Researcher: The target is an SRPBCC family protein from Myxococcota, possibly a single domain of it: MARLEHRLDVDAPPEDALDLVGDFTILSDFHPQVAICDVEGDGVGATRALTLGDGSEAVERLVALHPDGYEYEHVAGQAPLTRYRGRVRVIPRGAGCTIIWSAEVHAERDEVKVVRRLLGLIETGAESAKRFLEG

The starting binder is this nanobody: QVQLVESGGGSVQAGGSLRLSCAASGYTDSIRGMAWFRQAPGKGDERVAVILTRGGAANYADSVKGRFTISQDNAKNTVYLQMNSLKPEDTALYYCASRTRLPGQIGKWNWGQGTQVTVSS

Computed backbone of the complex, before any changes:
């Protein structure tokens, strides 16, 4: 079981960050490596079918909603994941906020490579959200 | 359902400018963001610009950065796309889209009908 986390301070109100990075359904609006984000369902249990810029695909499910963000899990994809549970949080910090994007990961093979790729996706997404919000 | 009405399209020579408008009506309190998309002949849709209603943060496609500006007038429920230094490659059908928090519309774009922009050399 690997744990990964990216923390990023953002000079924007937490409610603005929540409207963007805290919304499970609009990942492709800000994540430059997510070309397609097709959502089915509403609320907990909804799924997002992702197509990344390299053509790879994944399906994720919304598993919990919180006032400060959400939790989601891997359902299907090309990566050899046996478990993935991600969490996005937006924590107030003065007039701004901190984005915390984390995951617990287990892969049946190549776990170091898989974790490195997943962390890269999280970092890219969070940094792009920051640029969007601070713009 | 939110209704979107675009205007301001037309023909212009390269180097010229146009300003598109998109007026929203119905359920406007549910709007969380607005975008402009374009579809050129033989190409898929491209999101040109997006703006968040709450804070006014905006993002742009690389192809239009520095030339196009999205803005909003929340009192009029209207978003604008100022298009400067237009190129023939900008020729496309431009359409406004909204994101809302309405049930059944989560994660979906609600589309206008579009307005044609033609840039001649």
């Amino acid at each position: 079981m690997a744990r990964l986390e990216h923390r990023l301070d953002v000079d924007a109100p937490p409610e603005d960050a929540l409207d963007l990075v805290g919304d499970f359904t609009i990942l492709s609006d800000f994540h430059p490596q997510v070309a397609i984000c097709d959502v089915e369902g509403d609320g907990v249990g909804a799924t997002r079918a992702l197509t990344l810029g390299d053509g790879s695909e994944a399906v994720e499910r919304l598993v919990a909603l919180h006032p400060d963000g959400y939790e989601y899990e891997h359902v299907a994809g090309q990566a050899p994941l046996t478990r993935y549970r991600g969490r996005v949080r937006v924590i107030p910090r003065g007039a701004g906020c901190t984005i915390i994007w984390s995951a617990e990961v287990h892969a049946e093979r190549d776990e170091v490579k898989v974790v490195r790729r997943l962390l890269g996706l999280i970092e890219t997404g969070a940094e792009s959200a920051k640029r969007f919000l601070e713009g | 359902q939110v209704q979107l009405v675009e205007s301001g399209g037309g023909s212009v020579q390269a180097g010229g400018s146009l300003r598109l408008s998109c007026a929203a009506s119905g359920y406007t309190d549910s709007i969380r963001g607005m975008a402009w998309f374009r579809q050129a002949p033989g190409k898929g849709d491209e999101r040109v610009a997006v703006i968040l209603t709450r804070g006014g943060a905006a993002n742009y496609a690389d192809s239009v950065k520095g030339r196009f500006t999205i803005s909003q007038d929340n009192a009029k429920n209207t978003v604008y796309l100022q298009m400067n230094s237009l190129k023939p490659e900008d020729t496309a059908l431009y359409y406004c889209a909204s994101r809302t928090r309405l049930p059944g519309q989560i994660g979906k774009w609600n589309w206008g009908q579009g307005t044609q922009v033609t840039v001649s050399s």

How does it sit?

Modeller: Every structure and outcome here comes from prediction, with no binding measured. Numbering runs sequentially along each chain, without an antibody scheme. The binder's Val50, Leu52, Ala57 and Asn59, in CDR2, gather around the target's Phe132. Its arginines form salt bridges with the target's helical face: Arg32 with Asp23, Arg54 and Arg101 with Asp19, and framework Arg47 and CDR3's Arg99 with Asp29. Each trial is compared with the parent, the best design so far.

Researcher: Binder Leu52 rests against the target's Leu20 and Phe132. With Leu52Pro, would this be a poorer binder?

Modeller: Yes, far poorer in the prediction, with no reliable placement. Proline probably gives up hydrophobic contact and strains the CDR2 backbone.

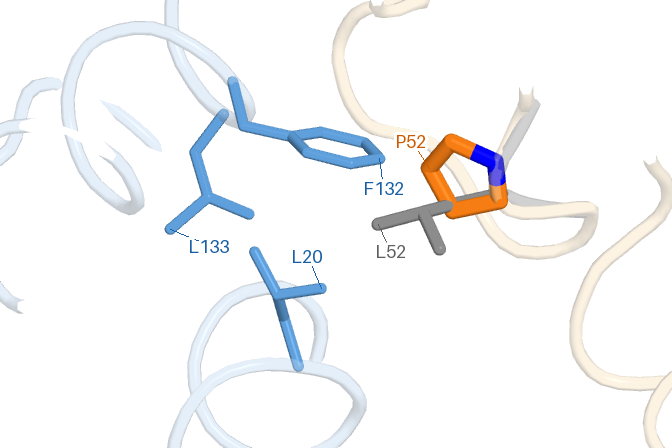
Leu52Pro overlaid on the parent's pose near target Leu20 and Phe132, with the old side chain gray, the new one orange and target residues blue. Throughout, dashed lines are the polar contacts of just the one model drawn; only those that persist from model to model count as bonds in the text.

Researcher: Lys108 in CDR3 only grazes the target's Val39. Is Lys108Gly favourable?

Modeller: No, it is predicted to be highly unfavourable, and the docking becomes uncertain. So faint a contact doesn't explain that, though glycine may loosen the loop.

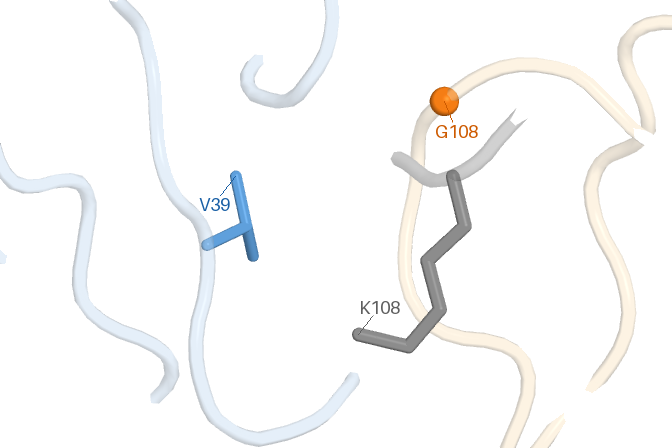
Lys108Gly beside target Val39.

Researcher: Arg54 in CDR2 touches the target's Glu15 and pairs with Asp19. Would skipping Arg54Phe mean missing a better binder?

Modeller: No, predicted binding falls steeply, leaving no dependable pose. An uncharged ring presumably suits these acidic neighbours poorly.

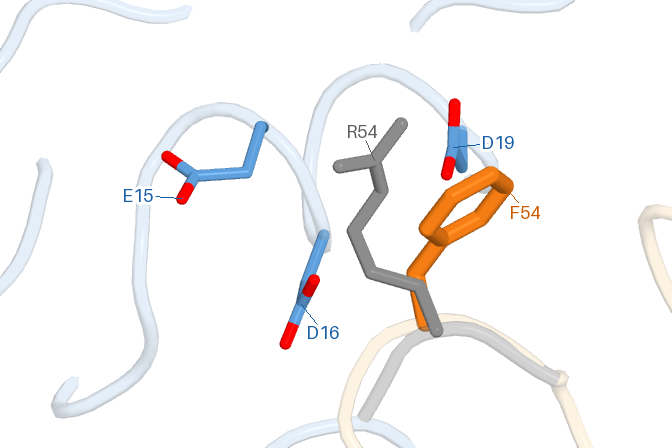
Arg54Phe overlaid on the parent's pose near target Glu15, Asp16 and Asp19.

Researcher: Gly55 in CDR2 brushes the target's Asp16. In CDR3, Gln105 has no lasting contact and Trp109 skims Asp29. Does combining Gly55Ser, Gln105Glu and Trp109Phe make a weaker or stronger partner?

Modeller: Stronger, by prediction, so this becomes the parent. Ser55 settles against Asp16, while Glu105 and Phe109 stay peripheral. The target's Asp19 gains a salt bridge from Arg32 and loses the one from Arg54. Serine's added contact may help, but no substitution can be credited separately.

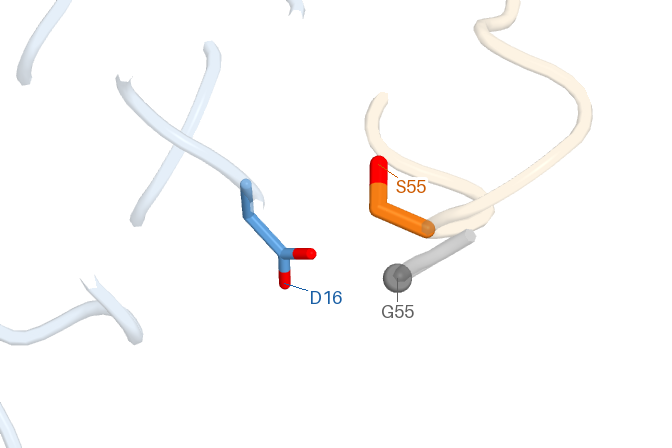
Gly55Ser beside target Asp16.

Researcher: Arg54 now pairs with the target's Glu15 and Asp16, while Leu52 and Asn59 meet Phe132. What happens with Leu52Phe, Arg54Phe and Asn59Tyr?

Modeller: Expected binding drops sharply, and no trustworthy pose emerges. Arg54Phe was already damaging alone, so the other rings can't be judged.

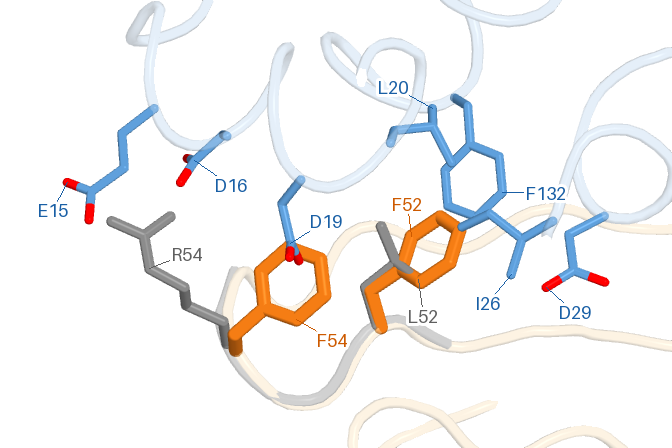
Leu52Phe and Arg54Phe overlaid on the parent's pose near target Glu15, Asp16, Leu20 and Phe132.

Researcher: Ala58 in CDR2 hardly reaches the target's Phe132. Does Ala58Thr retain less affinity than the parent?

Modeller: Yes, much less as modelled, without a settled pose. The contacts offer no explanation.

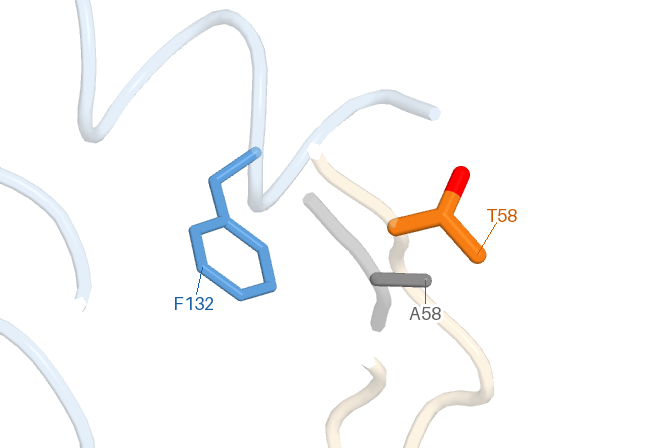
Ala58Thr beside target Phe132.

Researcher: Arg32 in CDR1 pairs with the target's Asp19 and Asp23, and hydrogen-bonds to Asp19's backbone. Ala57 touches Phe132, with Ala58 at its fringe. Would Arg32Trp, Ala57Leu and Ala58Glu make a poorer binder?

Modeller: Yes, far poorer by prediction, and its position is unclear. Lost charge pairing and crowding near Phe132 are both plausible causes.

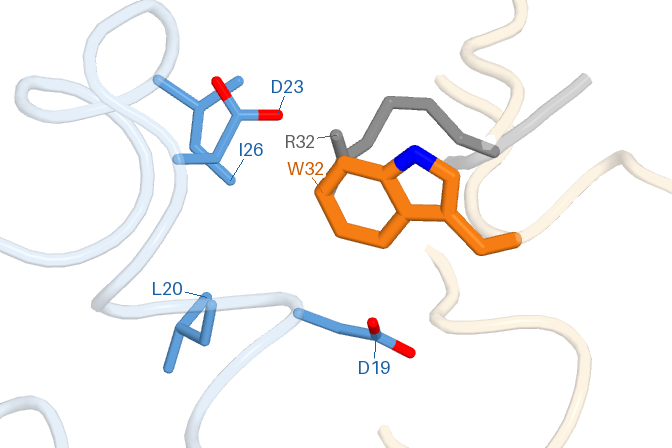
Arg32Trp near target Asp19 and Asp23.

Researcher: Gly107 in CDR3 lightly touches the target's Thr25, Cys37 and Val39. Is Gly107Ser favourable?

Modeller: Yes, the computed gain is large, making this the new parent. Ser107 hydrogen-bonds to Asp23 and lies against Thr25. The pose shifts: Arg32 loses its salt bridges and hydrogen bond and simply leans on Asp19, Arg54 pairs with Asp19 again, and Arg99 bonds to that residue's backbone. A small hydroxyl probably anchors the loop without crowding it.

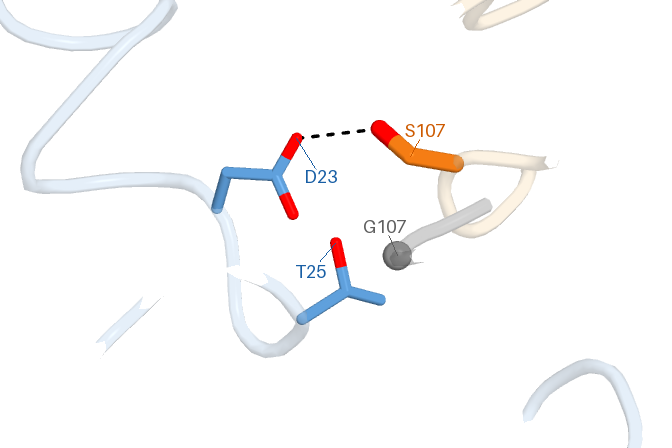
Gly107Ser near target Asp23 and Thr25, with the previous binder overlaid on the new pose.

Researcher: Besides that backbone bond, Arg99 now pairs with the target's Asp23 and touches Ile26. Val50 contacts Phe132, which Ala58 grazes. Would dropping the variant with Val50Lys, Ala58Lys and Arg99Asn forfeit a better binder?

Modeller: No, predicted binding declines. Lys50 keeps Phe132 and adds a salt bridge to Asp29, and Lys58 stays marginal. Asn99 scarcely reaches Asp23 or Ile26, and Arg101 loses its bridge to Asp23. Those losses may outweigh the new pairing.

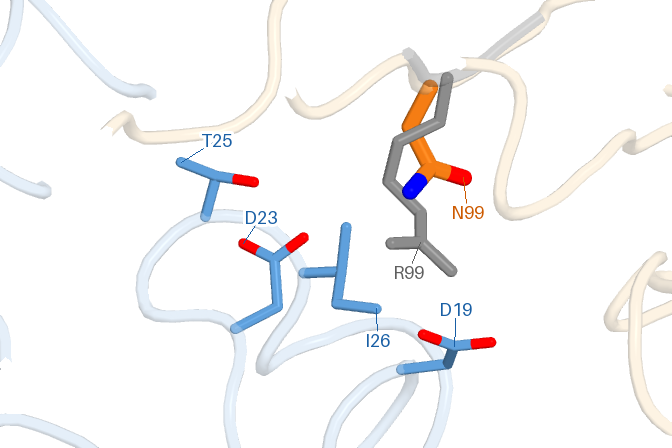
Arg99Asn near target Asp19, Asp23 and Ile26.

Researcher: Asn59 sits against the target's Phe132. Is the Asn59Asp variant weaker or stronger?

Modeller: Weaker, the prediction suggests. The contact survives, so the likely cost is negative charge near an acidic surface that includes Asp29.

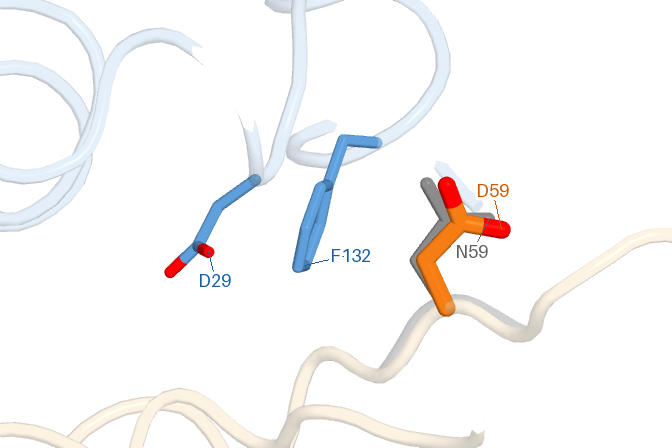
Asn59Asp near target Asp29 and Phe132.

Researcher: Leu52 contacts the target's Leu20 and Phe132, Arg54 pairs with Asp19, and Ser55 touches Asp16. What do Leu52Tyr, Arg54His and Ser55Phe do together?

Modeller: Modelled binding decreases greatly. Tyr52 touches Leu20 and Asp29, His54 trades its salt bridge for a hydrogen bond to Asp16, and Phe55 meets Asp16 and Leu133. Asn59 gains a bond to Asp29's backbone, but positions 50, 52 and 57 all lose Phe132. The rings may pry CDR2 off that hydrophobic patch.

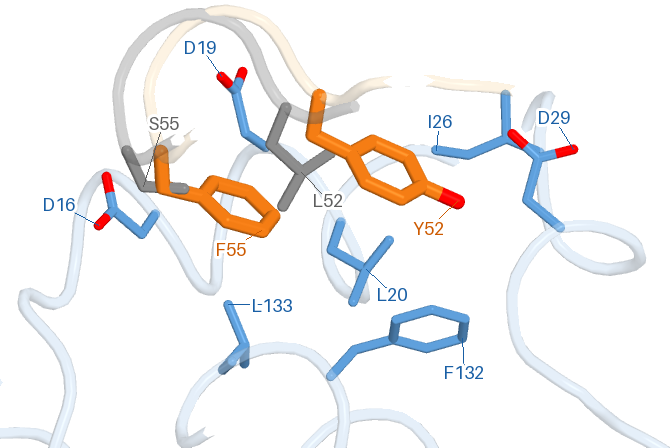
Leu52Tyr and Ser55Phe near target Asp16, Leu20, Asp29, Phe132 and Leu133.

Researcher: Arg101 in CDR3 bonds to the backbone of the target's Gly22 and pairs with Asp23. Does Arg101Asn retain less affinity?

Modeller: Yes, less is predicted. Asn101 only skims Asp23, apparently lacking the reach and charge to replace either interaction.

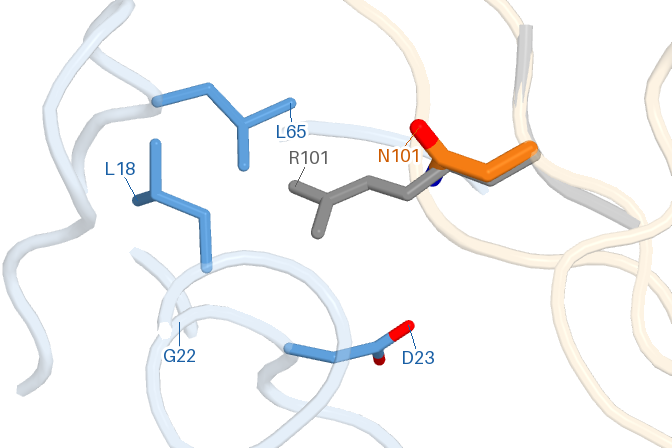
Arg101Asn near target Gly22 and Asp23.

Researcher: Ser107 bonds to the target's Asp23 and touches Thr25. Suppose it becomes lysine, Ser107Lys. Is the binder poorer?

Modeller: Yes, much poorer in the model, with no credible docking. Despite its complementary charge, lysine is probably too long for this spot.

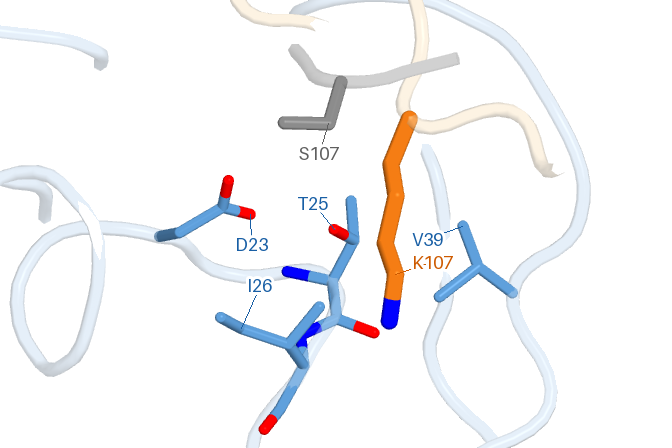
Ser107Lys overlaid on the parent's pose near target Asp23 and Thr25.

Researcher: Ser55 lies against the target's Asp16. Is Ser55Pro a favourable substitution?

Modeller: No, it is predicted to be very unfavourable. Pro55 leaves Asp16 and grazes Phe132 and Leu133, while Val50 loses Phe132. Arg54 gains a bridge to Asp16, and Asn59 and Arg101 bond to the backbones of Asp29 and Leu18, respectively. Proline likely reshapes the turn at a cost these additions can't repay.

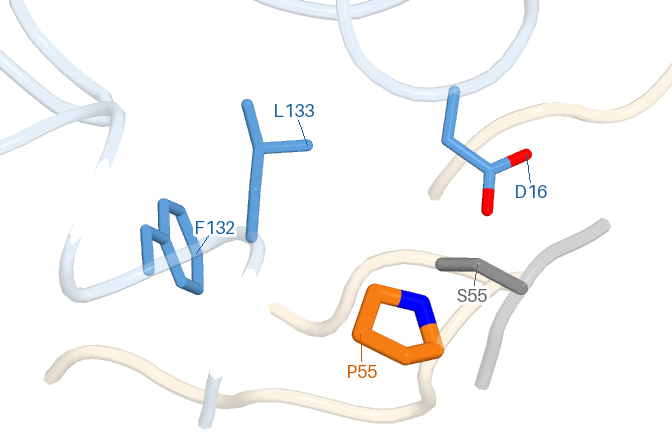
Ser55Pro near target Asp16, Phe132 and Leu133.

Researcher: Asn59 touches the target's Phe132, Arg99 holds Asp19, Asp23 and Ile26, and Ser107 meets Asp23 and Thr25. Would leaving out the combination of Asn59Trp, Arg99Tyr and Ser107Thr mean missing a better binder?

Modeller: No, expected binding falls heavily and the pose is unresolved. Losing arginine's charge is one suspect, though all three substitutions could crowd the interface.

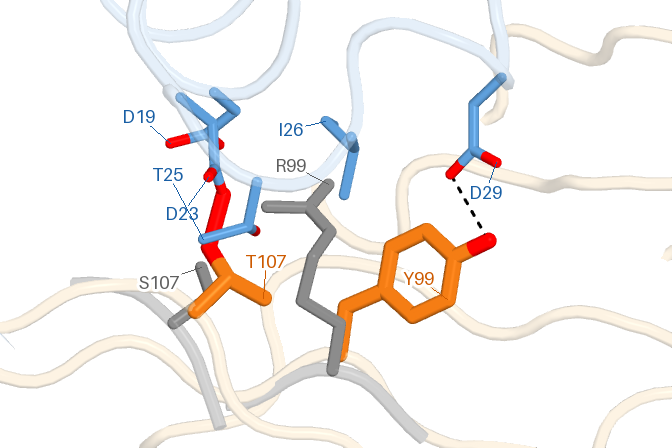
Arg99Tyr and Ser107Thr near target Asp19, Asp23, Thr25 and Ile26.

Researcher: In the parent, Lys108 pairs with the target's Asp42, Ser55 touches Asp16, and Ala58 brushes Phe132. Do Ser55His, Ala58Ile and Lys108Asn give a weaker or stronger partner?

Modeller: Far weaker, by prediction. His55 keeps Asp16 and adds a hydrogen bond to it, Ile58 remains marginal, and Asn108 makes no lasting contact. The lost salt bridge may matter, but it isn't isolated here.

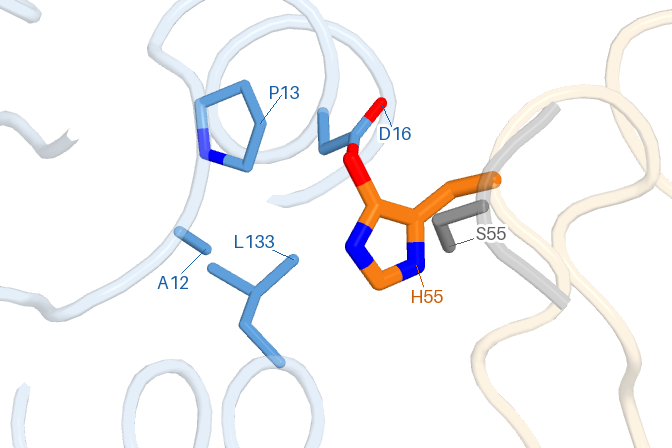
Ser55His near target Asp16 and Leu133.

Researcher: Arg32 leans on the target's Asp19, Leu52 on Leu20 and Phe132, and Arg99 engages Asp19, Asp23 and Ile26. What happens with Arg32Ala, Leu52Ile and Arg99Lys?

Modeller: Predicted binding drops steeply, with no convincing placement. Isoleucine and lysine preserve the general chemistry, so shape may matter, but Arg32Ala could equally be responsible.

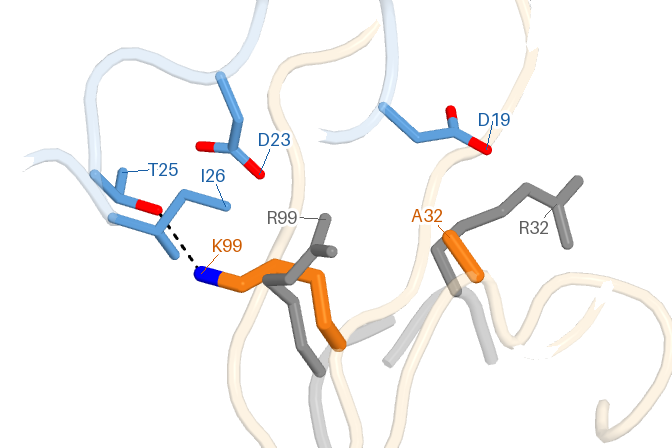
Arg99Lys and Arg32Ala near target Asp19, Asp23 and Ile26.

Researcher: Which design comes out best, and what does this target want?

Modeller: The best carries Gly55Ser, Gln105Glu, Gly107Ser and Trp109Phe, and is predicted to bind far better than the start, with a confidently modelled interface.

Its sequence is: QVQLVESGGGSVQAGGSLRLSCAASGYTDSIRGMAWFRQAPGKGDERVAVILTRSGAANYADSVKGRFTISQDNAKNTVYLQMNSLKPEDTALYYCASRTRLPGEISKFNWGQGTQVTVSS

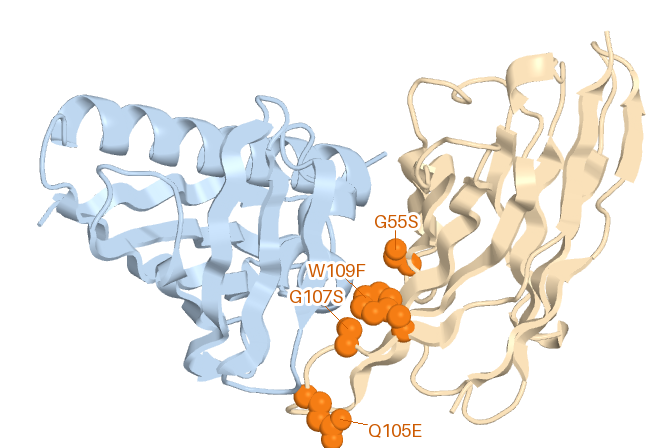
The final complex, with the target pale blue, the binder pale orange and side chains that differ from the start as orange spheres.

The predictions favour long, positive side chains facing the target's acids: Arg54 at Asp19, Arg99 and Arg101 at Asp23, Arg47 at Asp29, and Lys108 at Asp42. They favour compact CDR2 residues around the target's Phe132, with Leu52 also covering Leu20. Small polar serine suits binder position 107, beside Asp23 and Thr25, and appears to suit 55, beside Asp16. The binder's Ile106 and Phe109 add hydrophobic contact around the target's Thr25.

They disfavour proline at binder positions 52 and 55, negative charge at 59, lysine at 107, and removing the positive side chains at 54, 101 or 108. Designs with added CDR2 rings or a replaced Ala58 also fare poorly, although most of that evidence comes from combined substitutions.